# Editing a nanobody against a BrnT family toxin

The target, a bacterial BrnT family toxin: MELVFEWDPEKERENIEKHGVDFEAAERIFFDYCRMERYDDDSSEDEDRWQTMGEFDDVLFVVFTERGNAIRIISARIAEPFERRIYYGNSETHGWQRVNP

The starting nanobody: QVQLQESGGGLVQPGGSLRLSCTASESLLGIVYVGWYRQISGKERELVARIRITKGTADYSDSVKGRFTITRDNTKNTVYLQMNSLKRGDTAVYYCNAVMRFRRGDLEIWGQGTQVTVSS

In silico complex, binder last:
Amino acid sequence: MELVFEWDPEKERENIEKHGVDFEAAERIFFDYCRMERYDDDSSEDEDRWQTMGEFDDVLFVVFTERGNAIRIISARIAEPFERRIYYGNSETHGWQRVNP
Amino acid sequence: QVQLQESGGGLVQPGGSLRLSCTASESLLGIVYVGWYRQISGKERELVARIRITKGTADYSDSVKGRFTITRDNTKNTVYLQMNSLKRGDTAVYYCNAVMRFRRGDLEIWGQGTQVTVSS
Repeated sequence: MELVFEWDPEKERENIEKHGVDFEAAERIFFDYCRMERYDDDSSEDEDRWQTMGEFDDVLFVVFTERGNAIRIISARIAEPFERRIYYGNSETHGWQRVNP
Repeated sequence: QVQLQESGGGLVQPGGSLRLSCTASESLLGIVYVGWYRQISGKERELVARIRITKGTADYSDSVKGRFTITRDNTKNTVYLQMNSLKRGDTAVYYCNAVMRFRRGDLEIWGQGTQVTVSS
């Protein structure tokens, strides 16, 4: 099944200003075989939000939600050093799970 | 992969107190709920108390409200159940349970259980 992506262009513009990352780059990490995901309990209210990390040039940290069959990208940034260590590590996930274990 | 280690069970007289501990093998931040269930002999496992890790809000069964308190210490990856004013009807095996949420569905993780016996 092909992945479908969507986002608010105004949110993307704000994200580029704040983080220097566009949502097309964020979209690319969803095809990283080594991608990992975690539930974003803090940001989840009426709908579930998810955190994901994957590599496209750098390791990116992306927040998204599901809307029907689409992945809606909410924010994206370069992973912090601690998060990058989790992405490259094996044993300590801090709630992170590989999409392809 | 997350494992739960329970401790603190034992024998206590009616009116007494015990504190159960549940320690996770990794950070609680990836866990949505940690809770305590109990299985009274001859009955199905029932919820006693649970806490939402990020928000700190707790739910209790009616049978324990006002007597039991669930708290968390994220620095120790541990959730506590303080059990006060224990009654003979509280005798059970108490199991720690953690809920992790994934897009494919929730994963429940269970501890091995710890016996609490309320008897004079």

## The site

The nanobody faces a largely acidic surface. Its CDR2 residues R52 and T54 meet the toxin's helical D41, with D42 alongside. In CDR3, R103 reaches a patch of toxin strands where E37 and E66 accompany the aromatic W50 and F64. Nanobody V32 and R101 rest against toxin Y39, while E26, S27, M100 and F102 meet the toxin loop running from H94 to Q97.

All structures and binding effects described here come from calculation, and none has been measured. Numbering is sequential along each chain and follows no antibody scheme. Each mutant is built from and compared with the current lead, initially the starting nanobody.

## K55S

K55S, in CDR2, reduces predicted binding. The lysine only grazes toxin D41, D42, S44 and E45, yet with serine the nanobody cannot be placed reliably. A positive charge may help near these acids even without close contact. K55 stays.

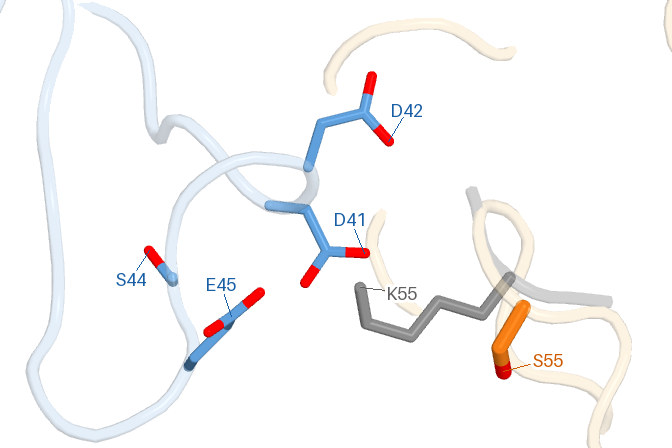
K55S near toxin D41, D42, S44 and E45, with the old side chain gray, the new one orange and target residues blue. These views use one predicted model apiece and draw its polar contacts as dashes; the text counts only contacts that most of the models share.

## F102L

The calculation favors F102L, in CDR3. Leucine lies against toxin Q97 as phenylalanine did, while nanobody L29 gains contact with toxin R38, and nanobody M100 with Q97. The smaller hydrophobic side chain may let the loops settle more comfortably. This mutant becomes the current lead.

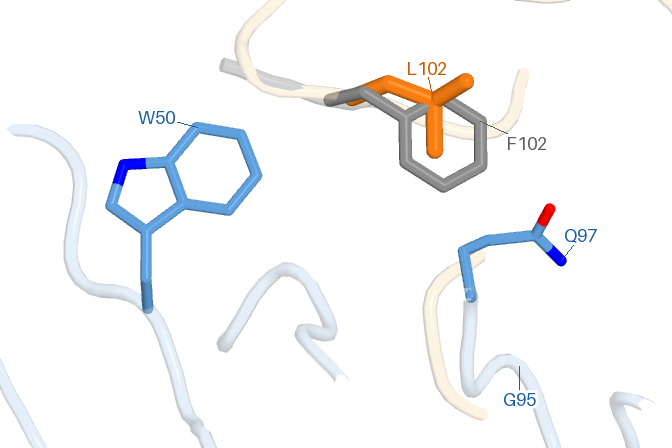
F102L with toxin W50, G95 and Q97.

## M100R and R101K

Together, the CDR3 edits M100R and R101K are predicted to destabilize the complex. R100 trades contact with toxin Q97 for a hydrogen bond to the G95 backbone, and K101 keeps toxin Y39 but loses W50. Nanobody K55 gains a salt bridge to toxin E45, but E26 in CDR1 loses its hold on toxin T93 and H94. The new polar contacts apparently do not cover the losses, and neither edit is kept.

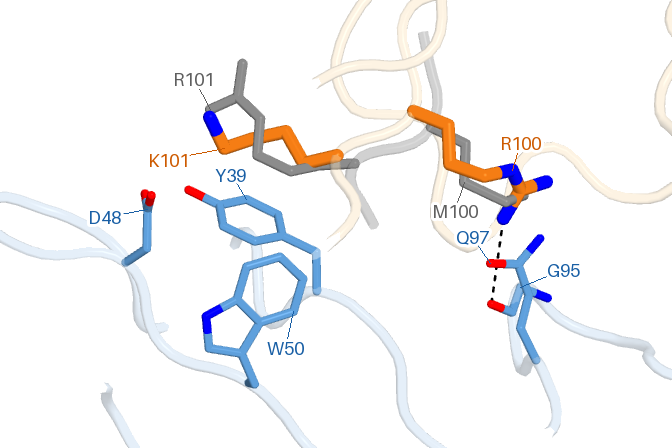
M100R and R101K with toxin Y39, D48, W50, G95 and Q97.

## E26W

With E26W in CDR1, the nanobody is predicted to bind more weakly. Glutamate touches toxin T93 and hydrogen-bonds to the H94 backbone, whereas tryptophan rests against E92 and H94 without that bond. Nanobody R101 also loses toxin W50. In this setting, a larger surface may not repay the missing hydrogen bond, and the lead stands.

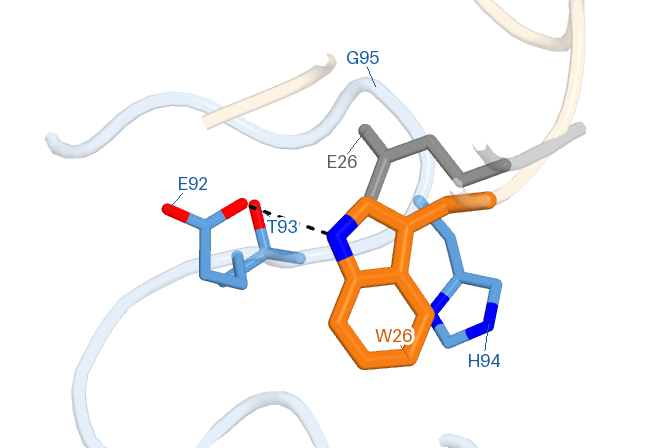
E26W beside toxin E92, T93, H94 and G95.

## V32K

V32K, in CDR1, brings a predicted loss. Valine sits against the ring of toxin Y39, and the lysine mutant has no dependable modelled position. A long, charged side chain probably fits this spot less well than a compact hydrophobic one, so valine remains.

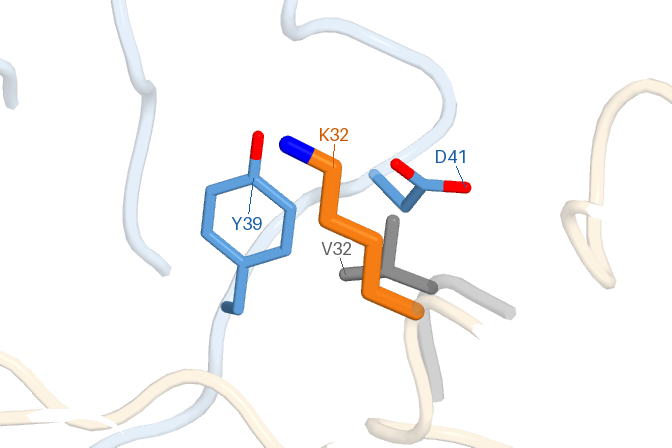
V32K beside toxin Y39 and D41.

## T54S, M100W and R101K

The combination of T54S, M100W and R101K is disfavored by the calculation. Serine preserves threonine's contacts with toxin D41 and D42, and K101 exchanges toxin W50 for a salt bridge to D48. W100, however, gives up toxin Q97 and finds no consistent partner, while nanobody E26 and L29 lose their contacts. Tryptophan's bulk is a plausible but unisolated cause. The set is dropped.

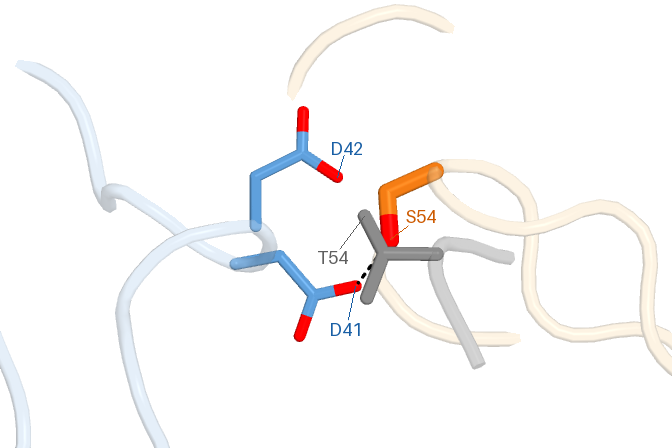
T54S beside toxin D41 and D42.

## T54N

Predicted binding is essentially unchanged by T54N. Asparagine retains the hydrogen bond to toxin D41 and adds one to its backbone, but no longer touches D42. These differences may cancel, and the current lead keeps threonine.

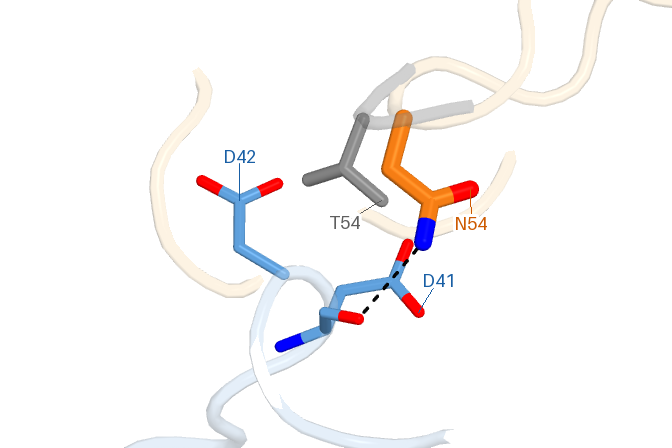
T54N with toxin D41 and D42.

## E26G and R52H

Pairing E26G with R52H reduces predicted binding, and the complex has no reliable arrangement. Glycine removes the side chain that bonds to the toxin's H94 backbone. Histidine, shorter than arginine and usually neutral, is unlikely to replace the salt bridge to toxin D41. Either edit could be responsible, and neither is retained.

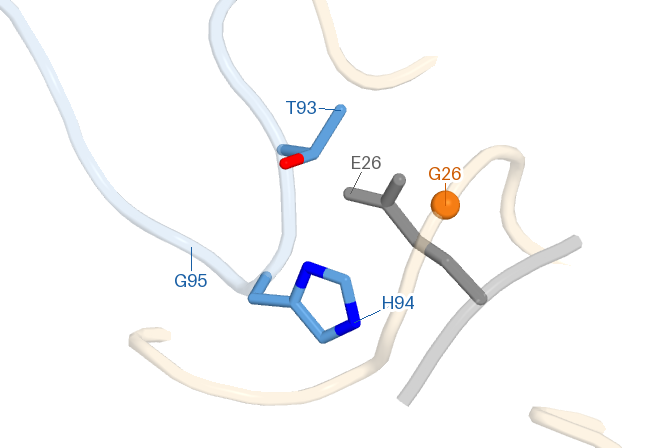
E26G near toxin T93, H94 and G95.

## E26W, L29G and M100Q

E26W, L29G and M100Q together improve predicted binding. W26 lies against toxin T93 and H94, giving up glutamate's hydrogen bond, and G29 only skims toxin R38, where leucine made contact. Q100 leaves toxin Q97 and hydrogen-bonds to the G95 backbone. Elsewhere, nanobody S27 gains a hydrogen bond to toxin H94, and nanobody R103 is no longer close to the like charge of toxin R35, although nanobody R101 loses toxin W50.

Since E26W alone was disfavored, its companions evidently matter. Glycine may give CDR1 the freedom to seat the large ring, but the contributions cannot be separated. All three edits enter the current lead.

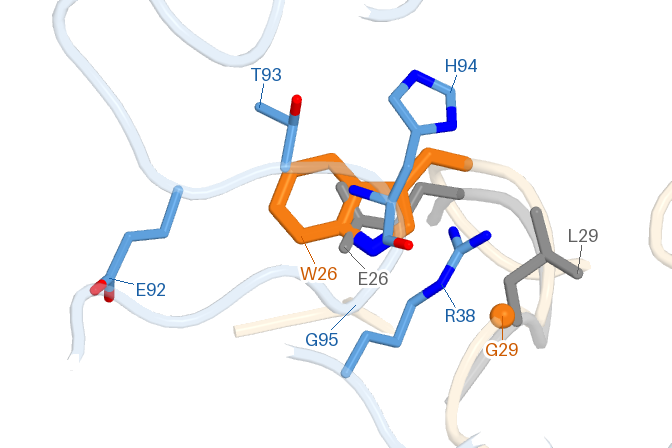
E26W and L29G with toxin R38, E92, T93, H94 and G95.

## R52Y and Q100T

A large predicted loss follows R52Y with Q100T. Tyrosine cannot reproduce arginine's salt bridge to toxin D41, and threonine may be too short to reach the toxin's G95 backbone. With no trustworthy model of the mutant complex, both explanations remain tentative. The lead stands.

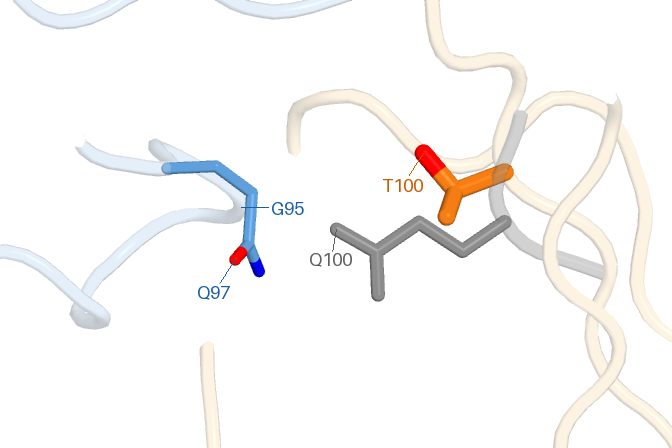
Q100T near toxin G95 and Q97.

## V32I

V32I leaves predicted binding about the same. Isoleucine touches toxin Y39 and D41, just as valine does in the current lead. There seems to be room for a slightly larger branched hydrophobic residue but no reward for it, so valine stays.

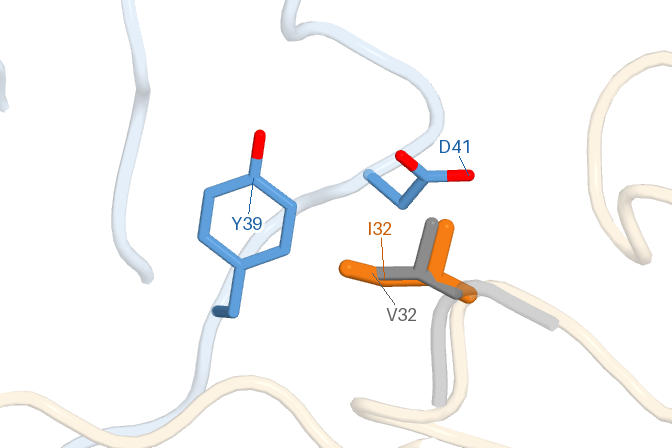
V32I with toxin Y39 and D41.

## G29Y, T54V and R103N

The calculation strongly disfavors G29Y, T54V and R103N together, and cannot settle on a bound position. Tyrosine adds bulk near toxin R38, valine lacks the hydroxyl that bonds to toxin D41, and asparagine removes the charge that pairs with toxin E37 and E66. Any of these could contribute, and none is carried forward.

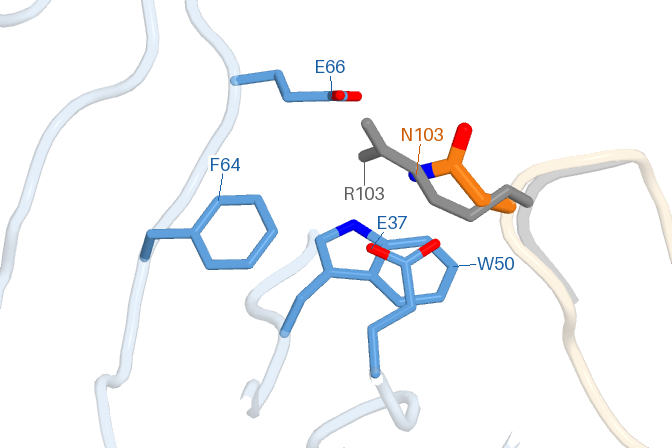
R103N among toxin E37, W50, F64 and E66.

## G29D, T54S and R101K

The mutant carrying G29D, T54S and R101K is predicted to bind more weakly. Locally, little looks amiss: D29 touches toxin R38, S54 maintains threonine's contacts, and K101 keeps toxin Y39 while adding a salt bridge to D48. However, nanobody S27 loses its hydrogen bond to toxin H94, suggesting a disturbance in CDR1. The lead is unaltered.

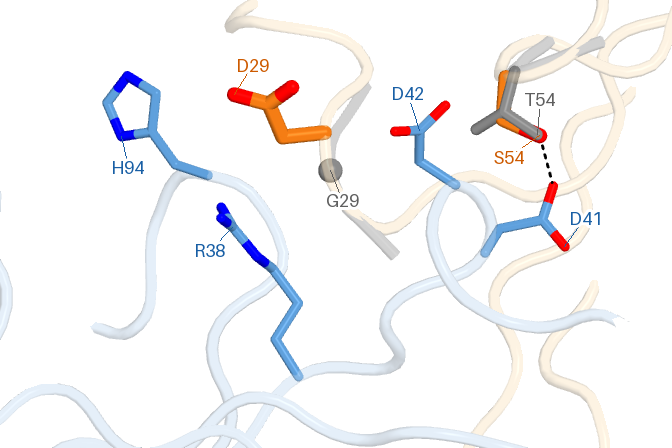
G29D and T54S with toxin R38, D41, D42 and H94.

## G29D and V32R

G29D with V32R is predicted to destabilize the complex substantially. Yet D29 forms a salt bridge with toxin R38, and R32 replaces valine's nonpolar contacts with a hydrogen bond to toxin Y39 and a salt bridge to D41. Nanobody R101 gains contacts too, while the bond from nanobody S27 to toxin H94 disappears again.

These contacts do not explain so large a loss. One possibility is that stripping water from the new charges costs more than pairing them returns. Both edits are dropped.

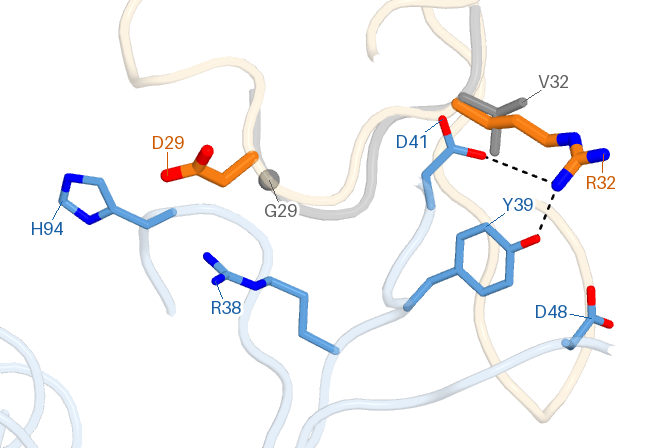
G29D and V32R with toxin R38, Y39, D41, D48 and H94.

## T54S and R101K

T54S plus R101K makes no appreciable difference to predicted binding, and the lead stays. Serine holds toxin D41 and D42 as threonine does, and lysine keeps toxin Y39 while pairing with D48. The earlier mutant with these same edits plus G29D was disfavored, which points to the aspartate as the liability there.

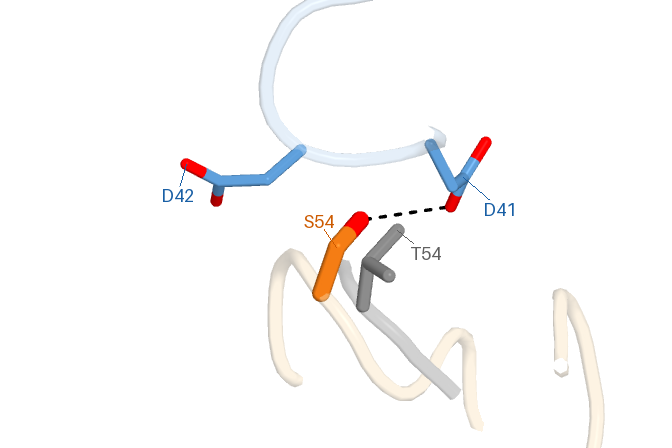
T54S next to toxin D41 and D42.

## G29D and R101K

Predicted binding is reduced by G29D with R101K, so neither is kept. Like glycine, D29 only brushes toxin R38, H94 and G95, and K101 again pairs with toxin D48. As in every G29D mutant, nanobody S27 loses its hydrogen bond to toxin H94. Glycine may permit a loop shape that supports this bond.

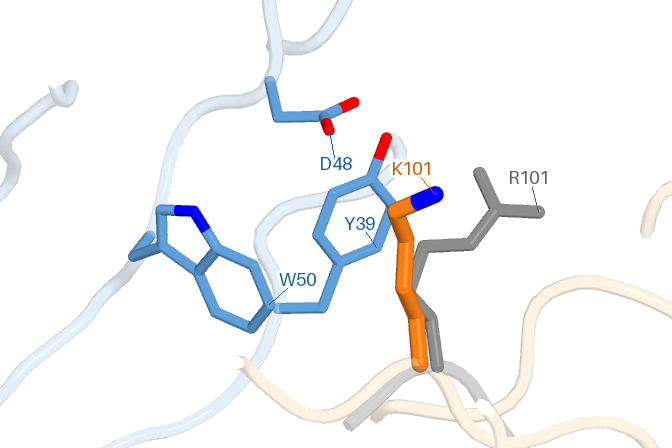
R101K with toxin Y39, D48 and W50.

## R103D

R103D, in CDR3, sharply reduces predicted binding. Arginine lies against toxin W50 and forms salt bridges with E37 and E66, whereas the aspartate mutant cannot be positioned with confidence. A short, negative side chain would probably forfeit the aromatic contact and repel both glutamates. R103 stays.

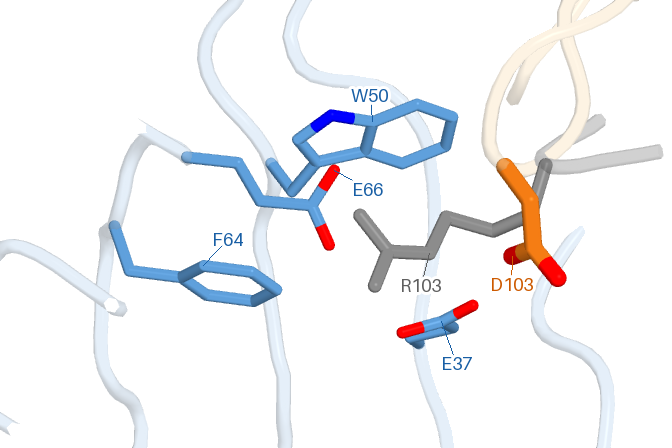
R103D among toxin E37, W50, F64 and E66.

## T54S and K55R

With T54S and K55R in CDR2, the nanobody is predicted to bind more tightly. S54 preserves the contacts with toxin D41 and D42. Where lysine hydrogen-bonds to the backbone of toxin D41, arginine's broader charged head reaches the backbones of both D41 and S44. That makes K55R the likelier contributor, although neither edit is tested alone. Both join the current lead.

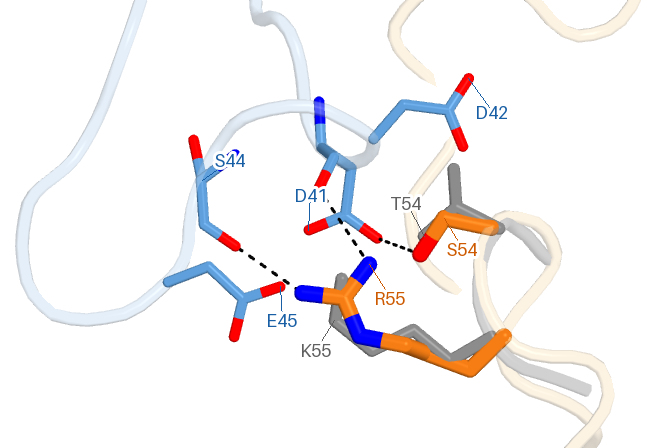
T54S and K55R with toxin D41, D42, S44 and E45.

## R55Y, R101V and R103I

Combining R55Y, R101V and R103I produces a large predicted loss and leaves the bound arrangement uncertain. The edits remove the arginines that bond to the toxin's D41 and S44 backbone, rest on its Y39, and pair with its E37 and E66. Losing so much positive charge against an acidic surface is a likely cause. The lead stands.

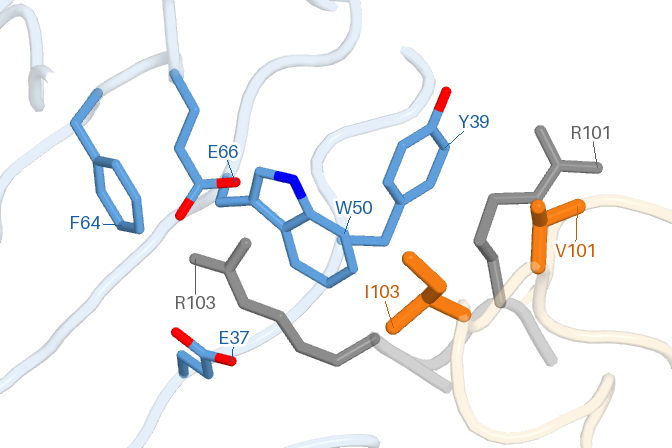
R101V and R103I, laid onto the earlier design's pose, with toxin E37, Y39, W50, F64 and E66.

## The final design

The best design carries E26W, L29G, T54S, K55R, M100Q and F102L. Its predicted binding is greatly improved over the start, and its interface is modelled with moderate confidence.

Its sequence: QVQLQESGGGLVQPGGSLRLSCTASWSLGGIVYVGWYRQISGKERELVARIRISRGTADYSDSVKGRFTITRDNTKNTVYLQMNSLKRGDTAVYYCNAVQRLRRGDLEIWGQGTQVTVSS

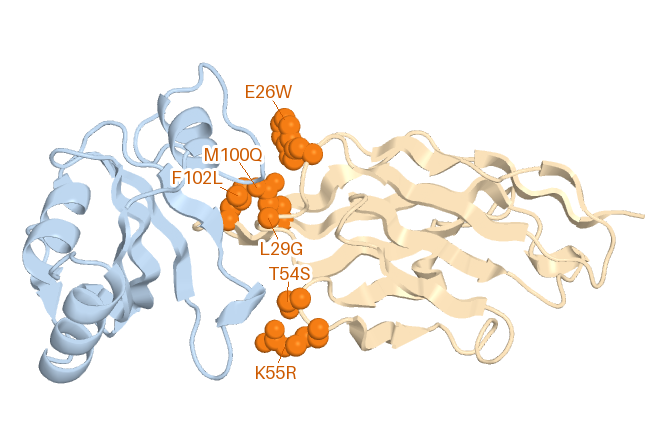
The final complex, with the toxin pale blue, the nanobody pale orange and side chains that differ from the start as orange spheres.

## What this target wants

The predictions favor positive charge at particular places. Nanobody R103 suits the toxin patch of E37, E66, W50 and F64, where arginine can both pair with acids and lie against rings. Around toxin D41, the favored CDR2 has R52 for a salt bridge, R55 for backbone hydrogen bonds, and a small polar residue at 54, where serine, threonine and asparagine all appear workable.

Beside toxin Y39, the calculation prefers valine or isoleucine at nanobody position 32 and tolerates arginine or lysine at 101. Along the toxin loop from T93 to Q97, it favors nanobody L102 and the combination of W26, G29 and Q100, with S27 hydrogen-bonding to toxin H94.

In the nanobody, the predictions argue against aspartate at 29 or 103, long positive side chains at 32, and serine at 55. Replacing R52 also looks risky, though it is only tested alongside other edits. A new salt bridge is not enough reason to keep an edit: several mutants gain one and are still predicted to bind more weakly.